The target is a VCBS domain-containing protein from Gammaproteobacteria.

Target sequence: MDVDGKDADNTFRTDVAAVAHPTEGAPLGSLTITEGGAWTYNVDNSKVEYLGEGETKVETFVVKSVDGTEHTVTVTITGTNDKAIISGDAEGAVTEGNGNIVLSDSGTLTAVDVDGKDADNTFRTDVAAVAHPTEGAPLGSLTITEGGAWTYNVDNSKVEYLGEGETKVETFVVKSVDGTEHTVTVTITGTNDKRDHQRRCRGRSDRGQWQHRPE

Starting minibinder sequence: SKEEQKKQKKIFYELLEEFVKKEDINKEELLKAAAKIAKEYGLNLKATQEQMEQYYEIIMKNIEGKSKEETKKFYKDYLKNLEEKRKALEQ

Every structure here, and every gain, loss or tie in binding, is computed rather than measured.

## Gln5Ile/Asn81His

Does Gln5Ile/Asn81His improve or worsen predicted binding? It worsens it. In the starting design, Gln5 on helix 1 and Asn81 on helix 4 hydrogen-bond to the target's backbone at Gly88 and Thr95, respectively. Ile5 can only rest against target Asp89. His81 gives up Thr95 for the backbone of target Ser104 and adds contact with Leu103. The lost bonds may outweigh these gains, though either mutation could be responsible.

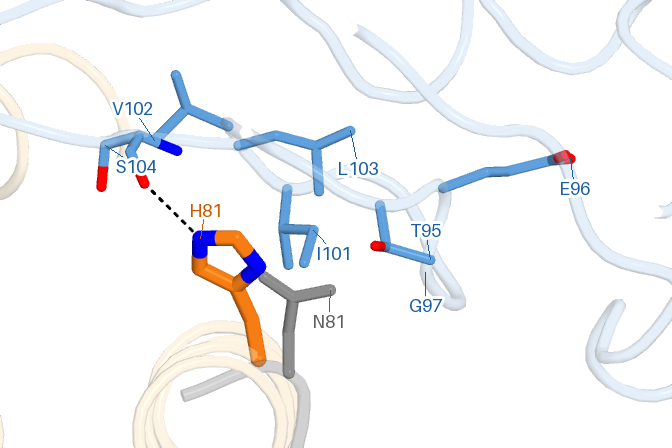
Asn81His near target Thr95, Ile101, Leu103 and Ser104, with the old side chain gray, the new one orange and the target blue. Each close-up shows one of several predicted models, with close polar atoms joined by dashes; a bond that most other predictions lack is treated as absent in the text.

## Gln54Leu/Asp77Asn

Is the Gln54Leu/Asp77Asn mutant expected to bind worse than the current lead? Yes, far worse, and it has no reliably modelled position on the target. In the lead, Gln54 on helix 3 hydrogen-bonds to target Thr151, while Asp77 on helix 4 touches target Asn98. Leucine cannot make that bond, which makes it a suspect, but Asp77Asn also removes a charge.

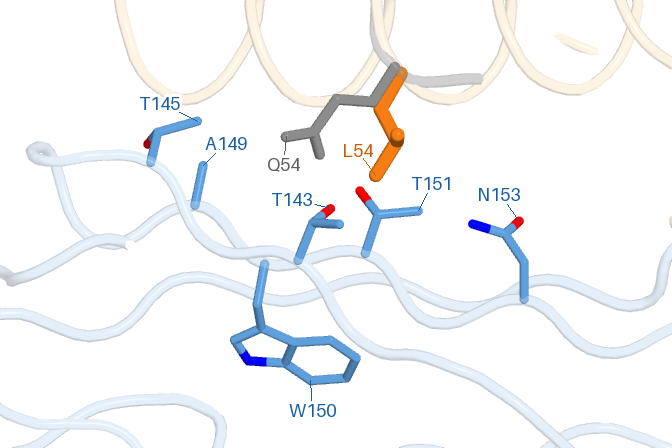
Gln54Leu, overlaid on the earlier pose, near target Thr143, Ala149 and Thr151.

## Lys9Met/Tyr55Arg

Is the predicted effect of Lys9Met/Tyr55Arg enhancing, neutral or detrimental? Strongly detrimental, with no convincing complex. The binder's Lys9, on helix 1, forms salt bridges with target Asp89 and Asp105 and hydrogen-bonds to the Glu91 backbone. Tyr55, on helix 3, lies across target Ser104 and Ser106, hydrogen-bonding to the latter. Methionine lacks the charge and arginine lacks the ring, so either could do the damage.

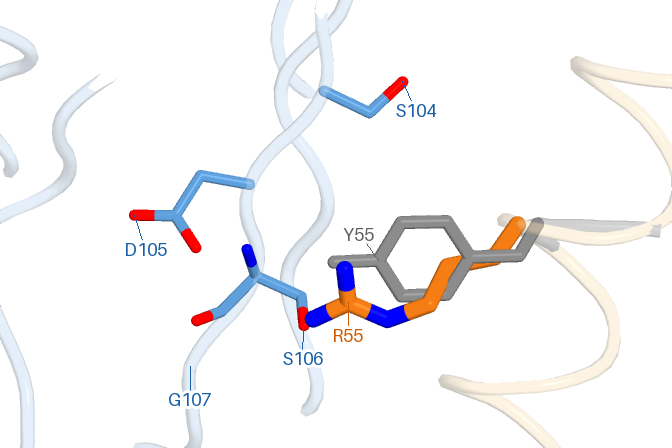
Tyr55Arg, overlaid on the earlier pose, beside target Ser104, Asp105 and Ser106.

## Lys9Tyr

Does Lys9Tyr bind less well than the current lead in the model? Yes, far less well, and its placement becomes uncertain. This time the lysine changes alone. A bulky, neutral ring cannot replace its salt bridges to target Asp89 and Asp105, so this acidic patch probably needs a positive partner.

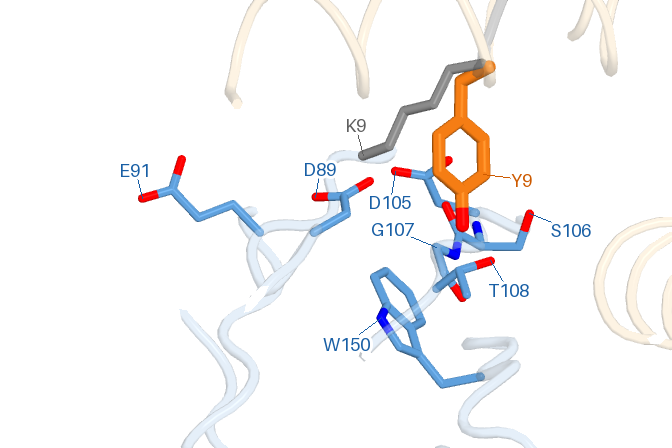
Lys9Tyr, overlaid on the earlier pose, near target Asp89, Glu91 and Asp105.

## Ala47Gln/Lys80Glu

Is Ala47Gln/Lys80Glu a predicted improvement over the current lead? Yes, and both mutations carry forward. Ala47, on helix 3, only grazes target Thr108 and Ala149. The longer glutamine settles against Thr108 and hydrogen-bonds to the target backbone at Leu109 and Gly147. Binder position 80, on helix 4, just brushes target Asn98 before and after. The new contacts point to Gln47, although the charge reversal could contribute.

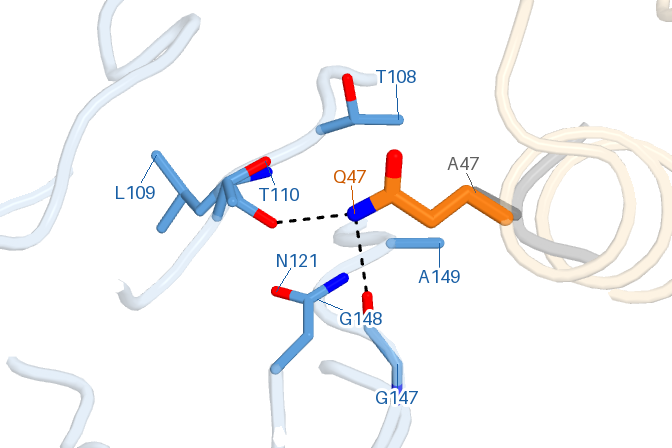
Ala47Gln beside target Thr108, Leu109 and Gly147.

## Gln47Tyr/Asn62Pro

Is modelled binding gained or reduced with Gln47Tyr/Asn62Pro? Sharply reduced, with no dependable binding arrangement. Tyrosine replaces the binder amide that reaches the target backbone at Leu109 and Gly147, and its rigid ring may not fit there. Proline replaces an asparagine that touches target Val102, and could distort helix 3. This mutant alone cannot separate the two explanations.

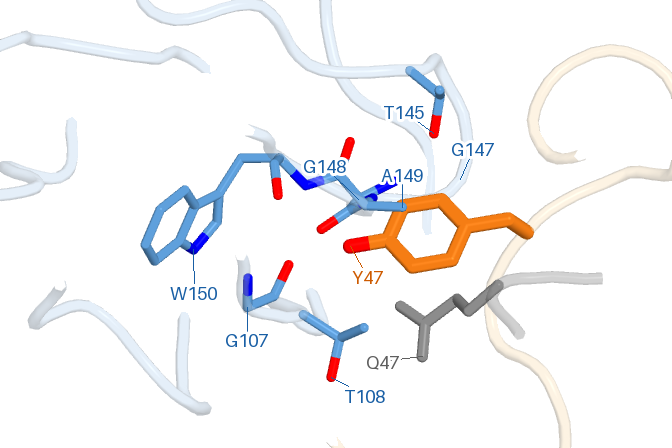
Gln47Tyr, overlaid on the earlier pose, near target Thr108, Gly147 and Ala149.

## Lys9His/Gln51Asn

Does Lys9His/Gln51Asn help or hurt predicted binding? It hurts badly, leaving no trustworthy model of the complex. Histidine is shorter than lysine and mostly uncharged, a poor substitute between target Asp89 and Asp105. On helix 3, asparagine shortens the side chain that hydrogen-bonds to target Ser106 and the Gly107 backbone. Given the Lys9Tyr result, losing the lysine may be explanation enough.

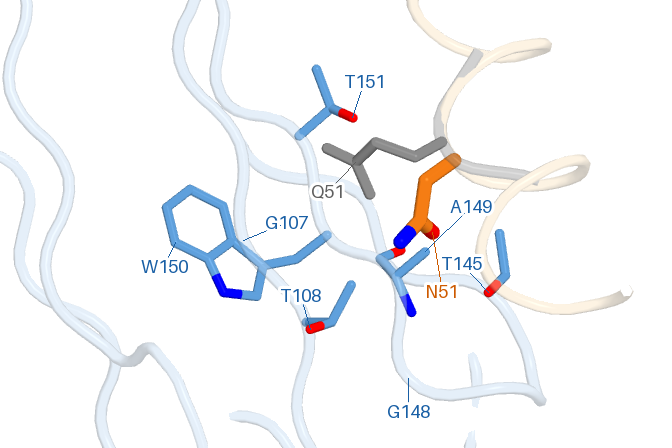
Gln51Asn, overlaid on the earlier pose, near target Gly107, Thr108 and Ala149.

## Gln51Leu

Should we expect Gln51Leu to bind worse? No, it is predicted to bind better, and it becomes the current lead. Leucine gives up the glutamine's hydrogen bonds and simply nestles against target Ser106 and Gly107, while the binder's Gln54 gains a bond to the backbone of target Ala149. Burying an amide means stripping away its water, so a nonpolar side chain may cover these small residues at less cost.

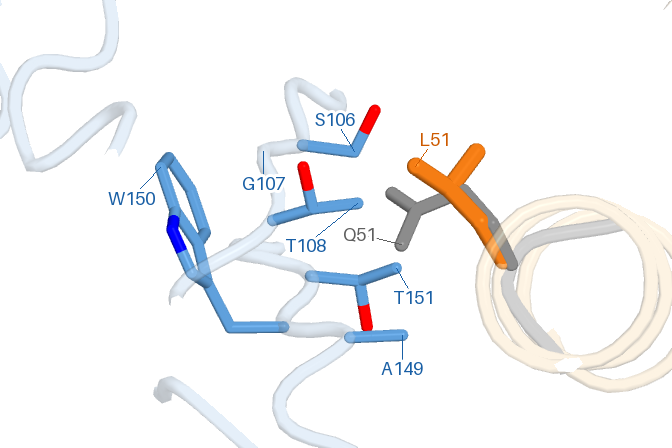
Gln51Leu against target Ser106, Gly107 and Ala149.

## Lys85Leu

How does Lys85Leu rate for predicted affinity: enhancing, neutral or detrimental? About neutral, so the lead keeps its lysine. Lys85, on helix 4, hydrogen-bonds to the backbone of target Ser104, whereas leucine leans on target Val94 and Thr95. The binder's Tyr78 picks up a bond to Ser104, and Lys9 one to the target's Ser106 backbone. The losses and gains seem to cancel.

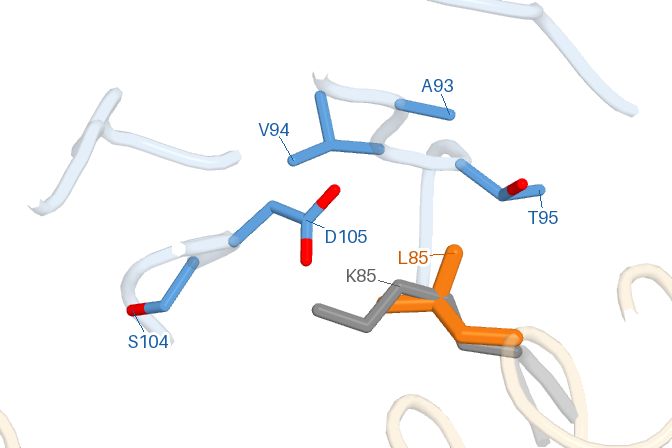
Lys85Leu near target Val94, Thr95 and Ser104.

## Glu84Lys

Is Glu84Lys predicted to bind less well than the current lead? No, about as well, and it is not kept. Glu84, on helix 4, has no consistent contact with the target, and lysine only skims target Thr95 and Glu96. Opposite charges are near each other, but no salt bridge forms, which may be why the reversal matters so little.

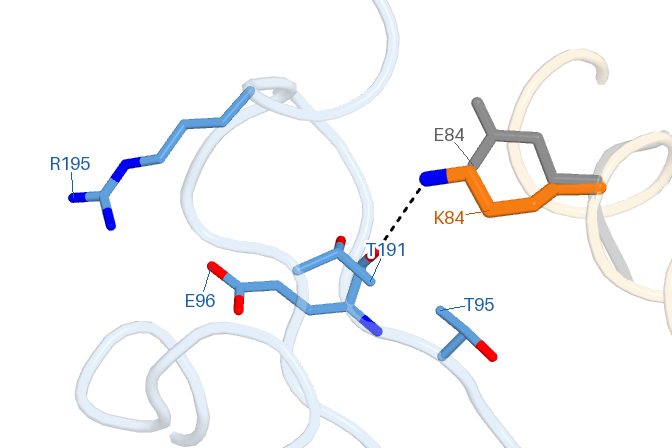
Glu84Lys near target Thr95 and Glu96.

## Glu50Thr/Tyr78Leu

Does Glu50Thr/Tyr78Leu improve on the current lead? No, it is predicted to be a large step backward. Glu50, on helix 3, hydrogen-bonds to target Thr145, which the shorter threonine hardly reaches. Tyr78, on helix 4, sits against target Val102, and leucine keeps only a glancing contact. The binder's Gln47 and Gln54 also lose bonds to target Leu109 and Thr143, respectively. Both replacements look too short, though their shares of the loss are unknown.

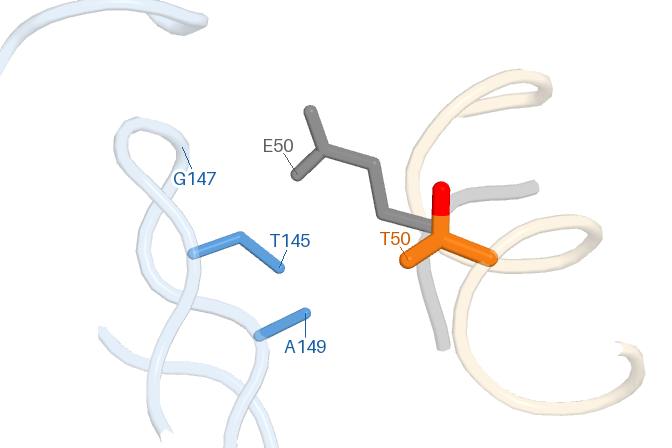
Glu50Thr near target Thr145, Gly147 and Ala149.

## Glu80Gln

Is computed binding gained or reduced with Glu80Gln? Neither; it is essentially unchanged, and Glu80 stays. Both side chains sit at the rim, scarcely meeting target Asn98. A negative charge seems unnecessary here, which fits the idea that the binder's Gln47 drove the earlier gain.

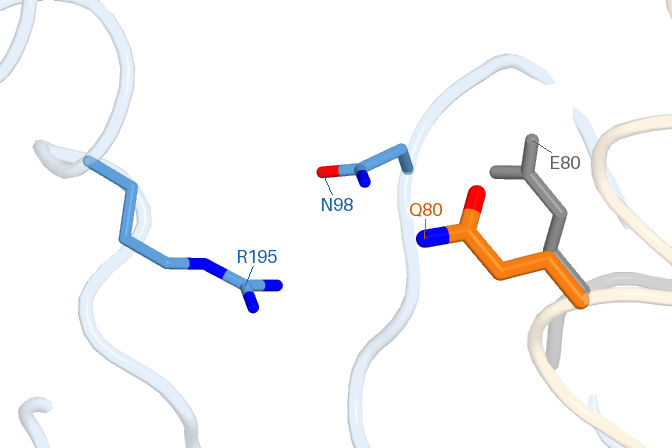
Glu80Gln near target Asn98 and Arg195.

## Leu51Arg

Does Leu51Arg strengthen or weaken predicted binding? It weakens it greatly. Arginine keeps the leucine's contacts with target Ser106 and Gly107 and adds hydrogen bonds to Ser106, Thr108 and the Gly107 backbone, so the contacts alone do not explain the drop. One plausible reason is the cost of burying a large, charged group with no acidic partner.

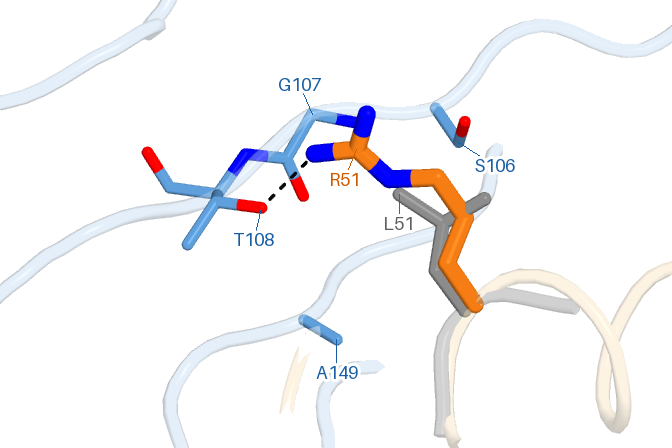
Leu51Arg among target Ser106, Gly107 and Thr108.

## Asn62Pro

Is the Asn62Pro mutant expected to bind worse? No, about equally, and the lead is unchanged. Proline touches target Val102 as asparagine does, and the binder's Leu51 gains contact with target Thr108 and Ala149. This tolerance suggests that tyrosine was the main problem in Gln47Tyr/Asn62Pro, although that mutant was built on an earlier lead.

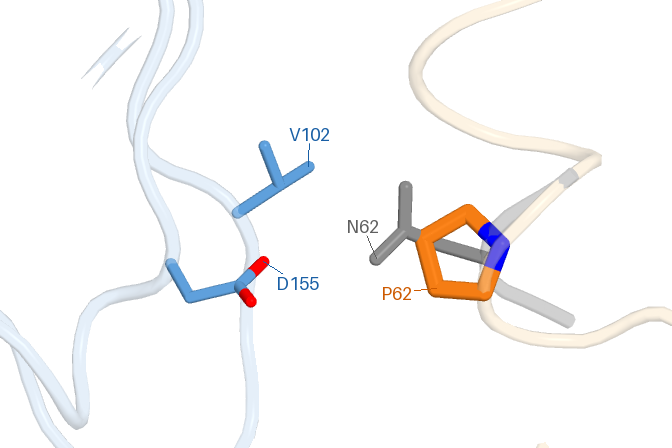
Asn62Pro near target Val102 and Asp155.

## Leu51Ile/Lys85Asn

Is Leu51Ile/Lys85Asn enhancing, neutral or detrimental in the model? Enhancing, and both mutations join the lead. Isoleucine trades the leucine's contact with target Gly107 for Thr108 and Ala149 while staying on Ser106. Asn85 keeps the lysine's bond to the target's Ser104 backbone and adds one to the Thr95 backbone. On helix 1, Phe12 now meets target Thr108 and Lys9 bonds to the Ser106 backbone. Better nonpolar fit and the added bonds may both help, but neither mutation is tested alone.

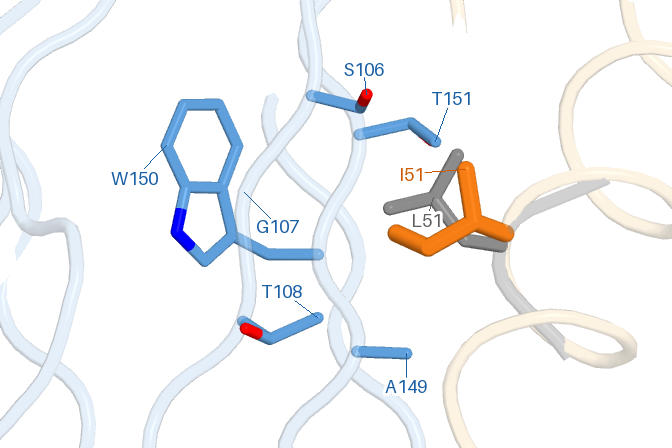
Leu51Ile against target Ser106, Thr108 and Ala149.

## Gln47Ala/Ile51Gln

Does Gln47Ala/Ile51Gln bind less well than the current lead? Yes, predicted binding falls, so the lead stands. Both positions return to their starting residues. Ala47 loses the bonds to the target backbone at Leu109 and Gly147. Gln51 hydrogen-bonds to target Gly107, Thr108 and Trp150, but no longer covers Ser106, and the binder's Phe12 loses touch with Thr108. As with arginine, extra hydrogen bonds at position 51 come with a poorer result, though here Ala47 may share the blame.

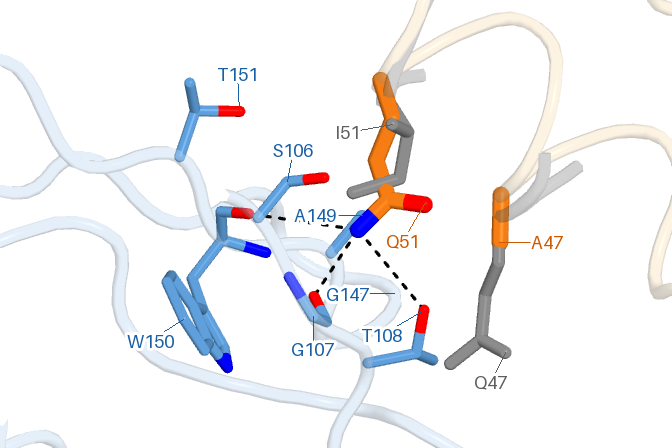
Gln47Ala/Ile51Gln near target Ser106, Thr108, Gly147 and Ala149.

## What this target wants

The best design overall carries Ala47Gln/Gln51Ile/Lys80Glu/Lys85Asn. It is predicted to bind far better than the starting design, with a confidently modelled interface.

Its sequence: SKEEQKKQKKIFYELLEEFVKKEDINKEELLKAAAKIAKEYGLNLKQTQEIMEQYYEIIMKNIEGKSKEETKKFYKDYLENLEENRKALEQ

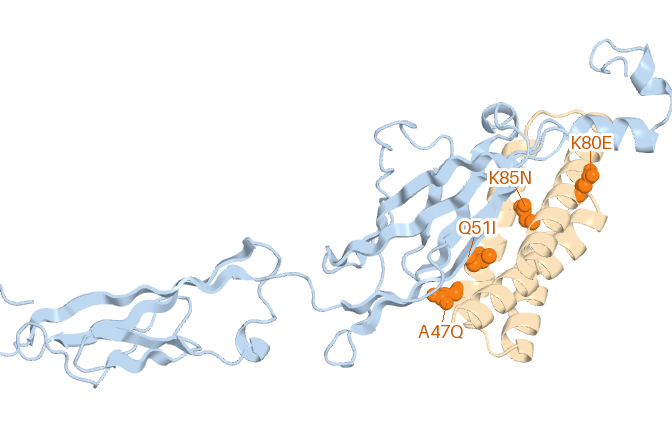
The final complex, with the target pale blue, the binder pale orange and side chains that differ from the start as orange spheres.

The predictions favor a lysine at binder position 9, bridging target Asp89 and Asp105; every mutant that replaces it fares far worse. At position 51 they favor leucine or isoleucine over the small target residues around Ser106, and at position 47 a glutamine that reaches the target backbone at Leu109 and Gly147.

They also favor keeping the binder's polar Glu50 and Gln54 against target Thr145 and Thr151, its aromatic Tyr55 and Tyr78 against Ser106 and Val102, and its Gln5, Asn81 and Asn85 amides against the target backbone, although this evidence comes from paired mutations. Binder positions 62, 80 and 84 tolerate the single changes tried, and position 85 accepts leucine.

The changes to avoid, according to the predictions, are losing the charge at position 9, putting arginine at 51 and, probably, putting a bulky ring at 47 or shortening side chains that only just reach the target.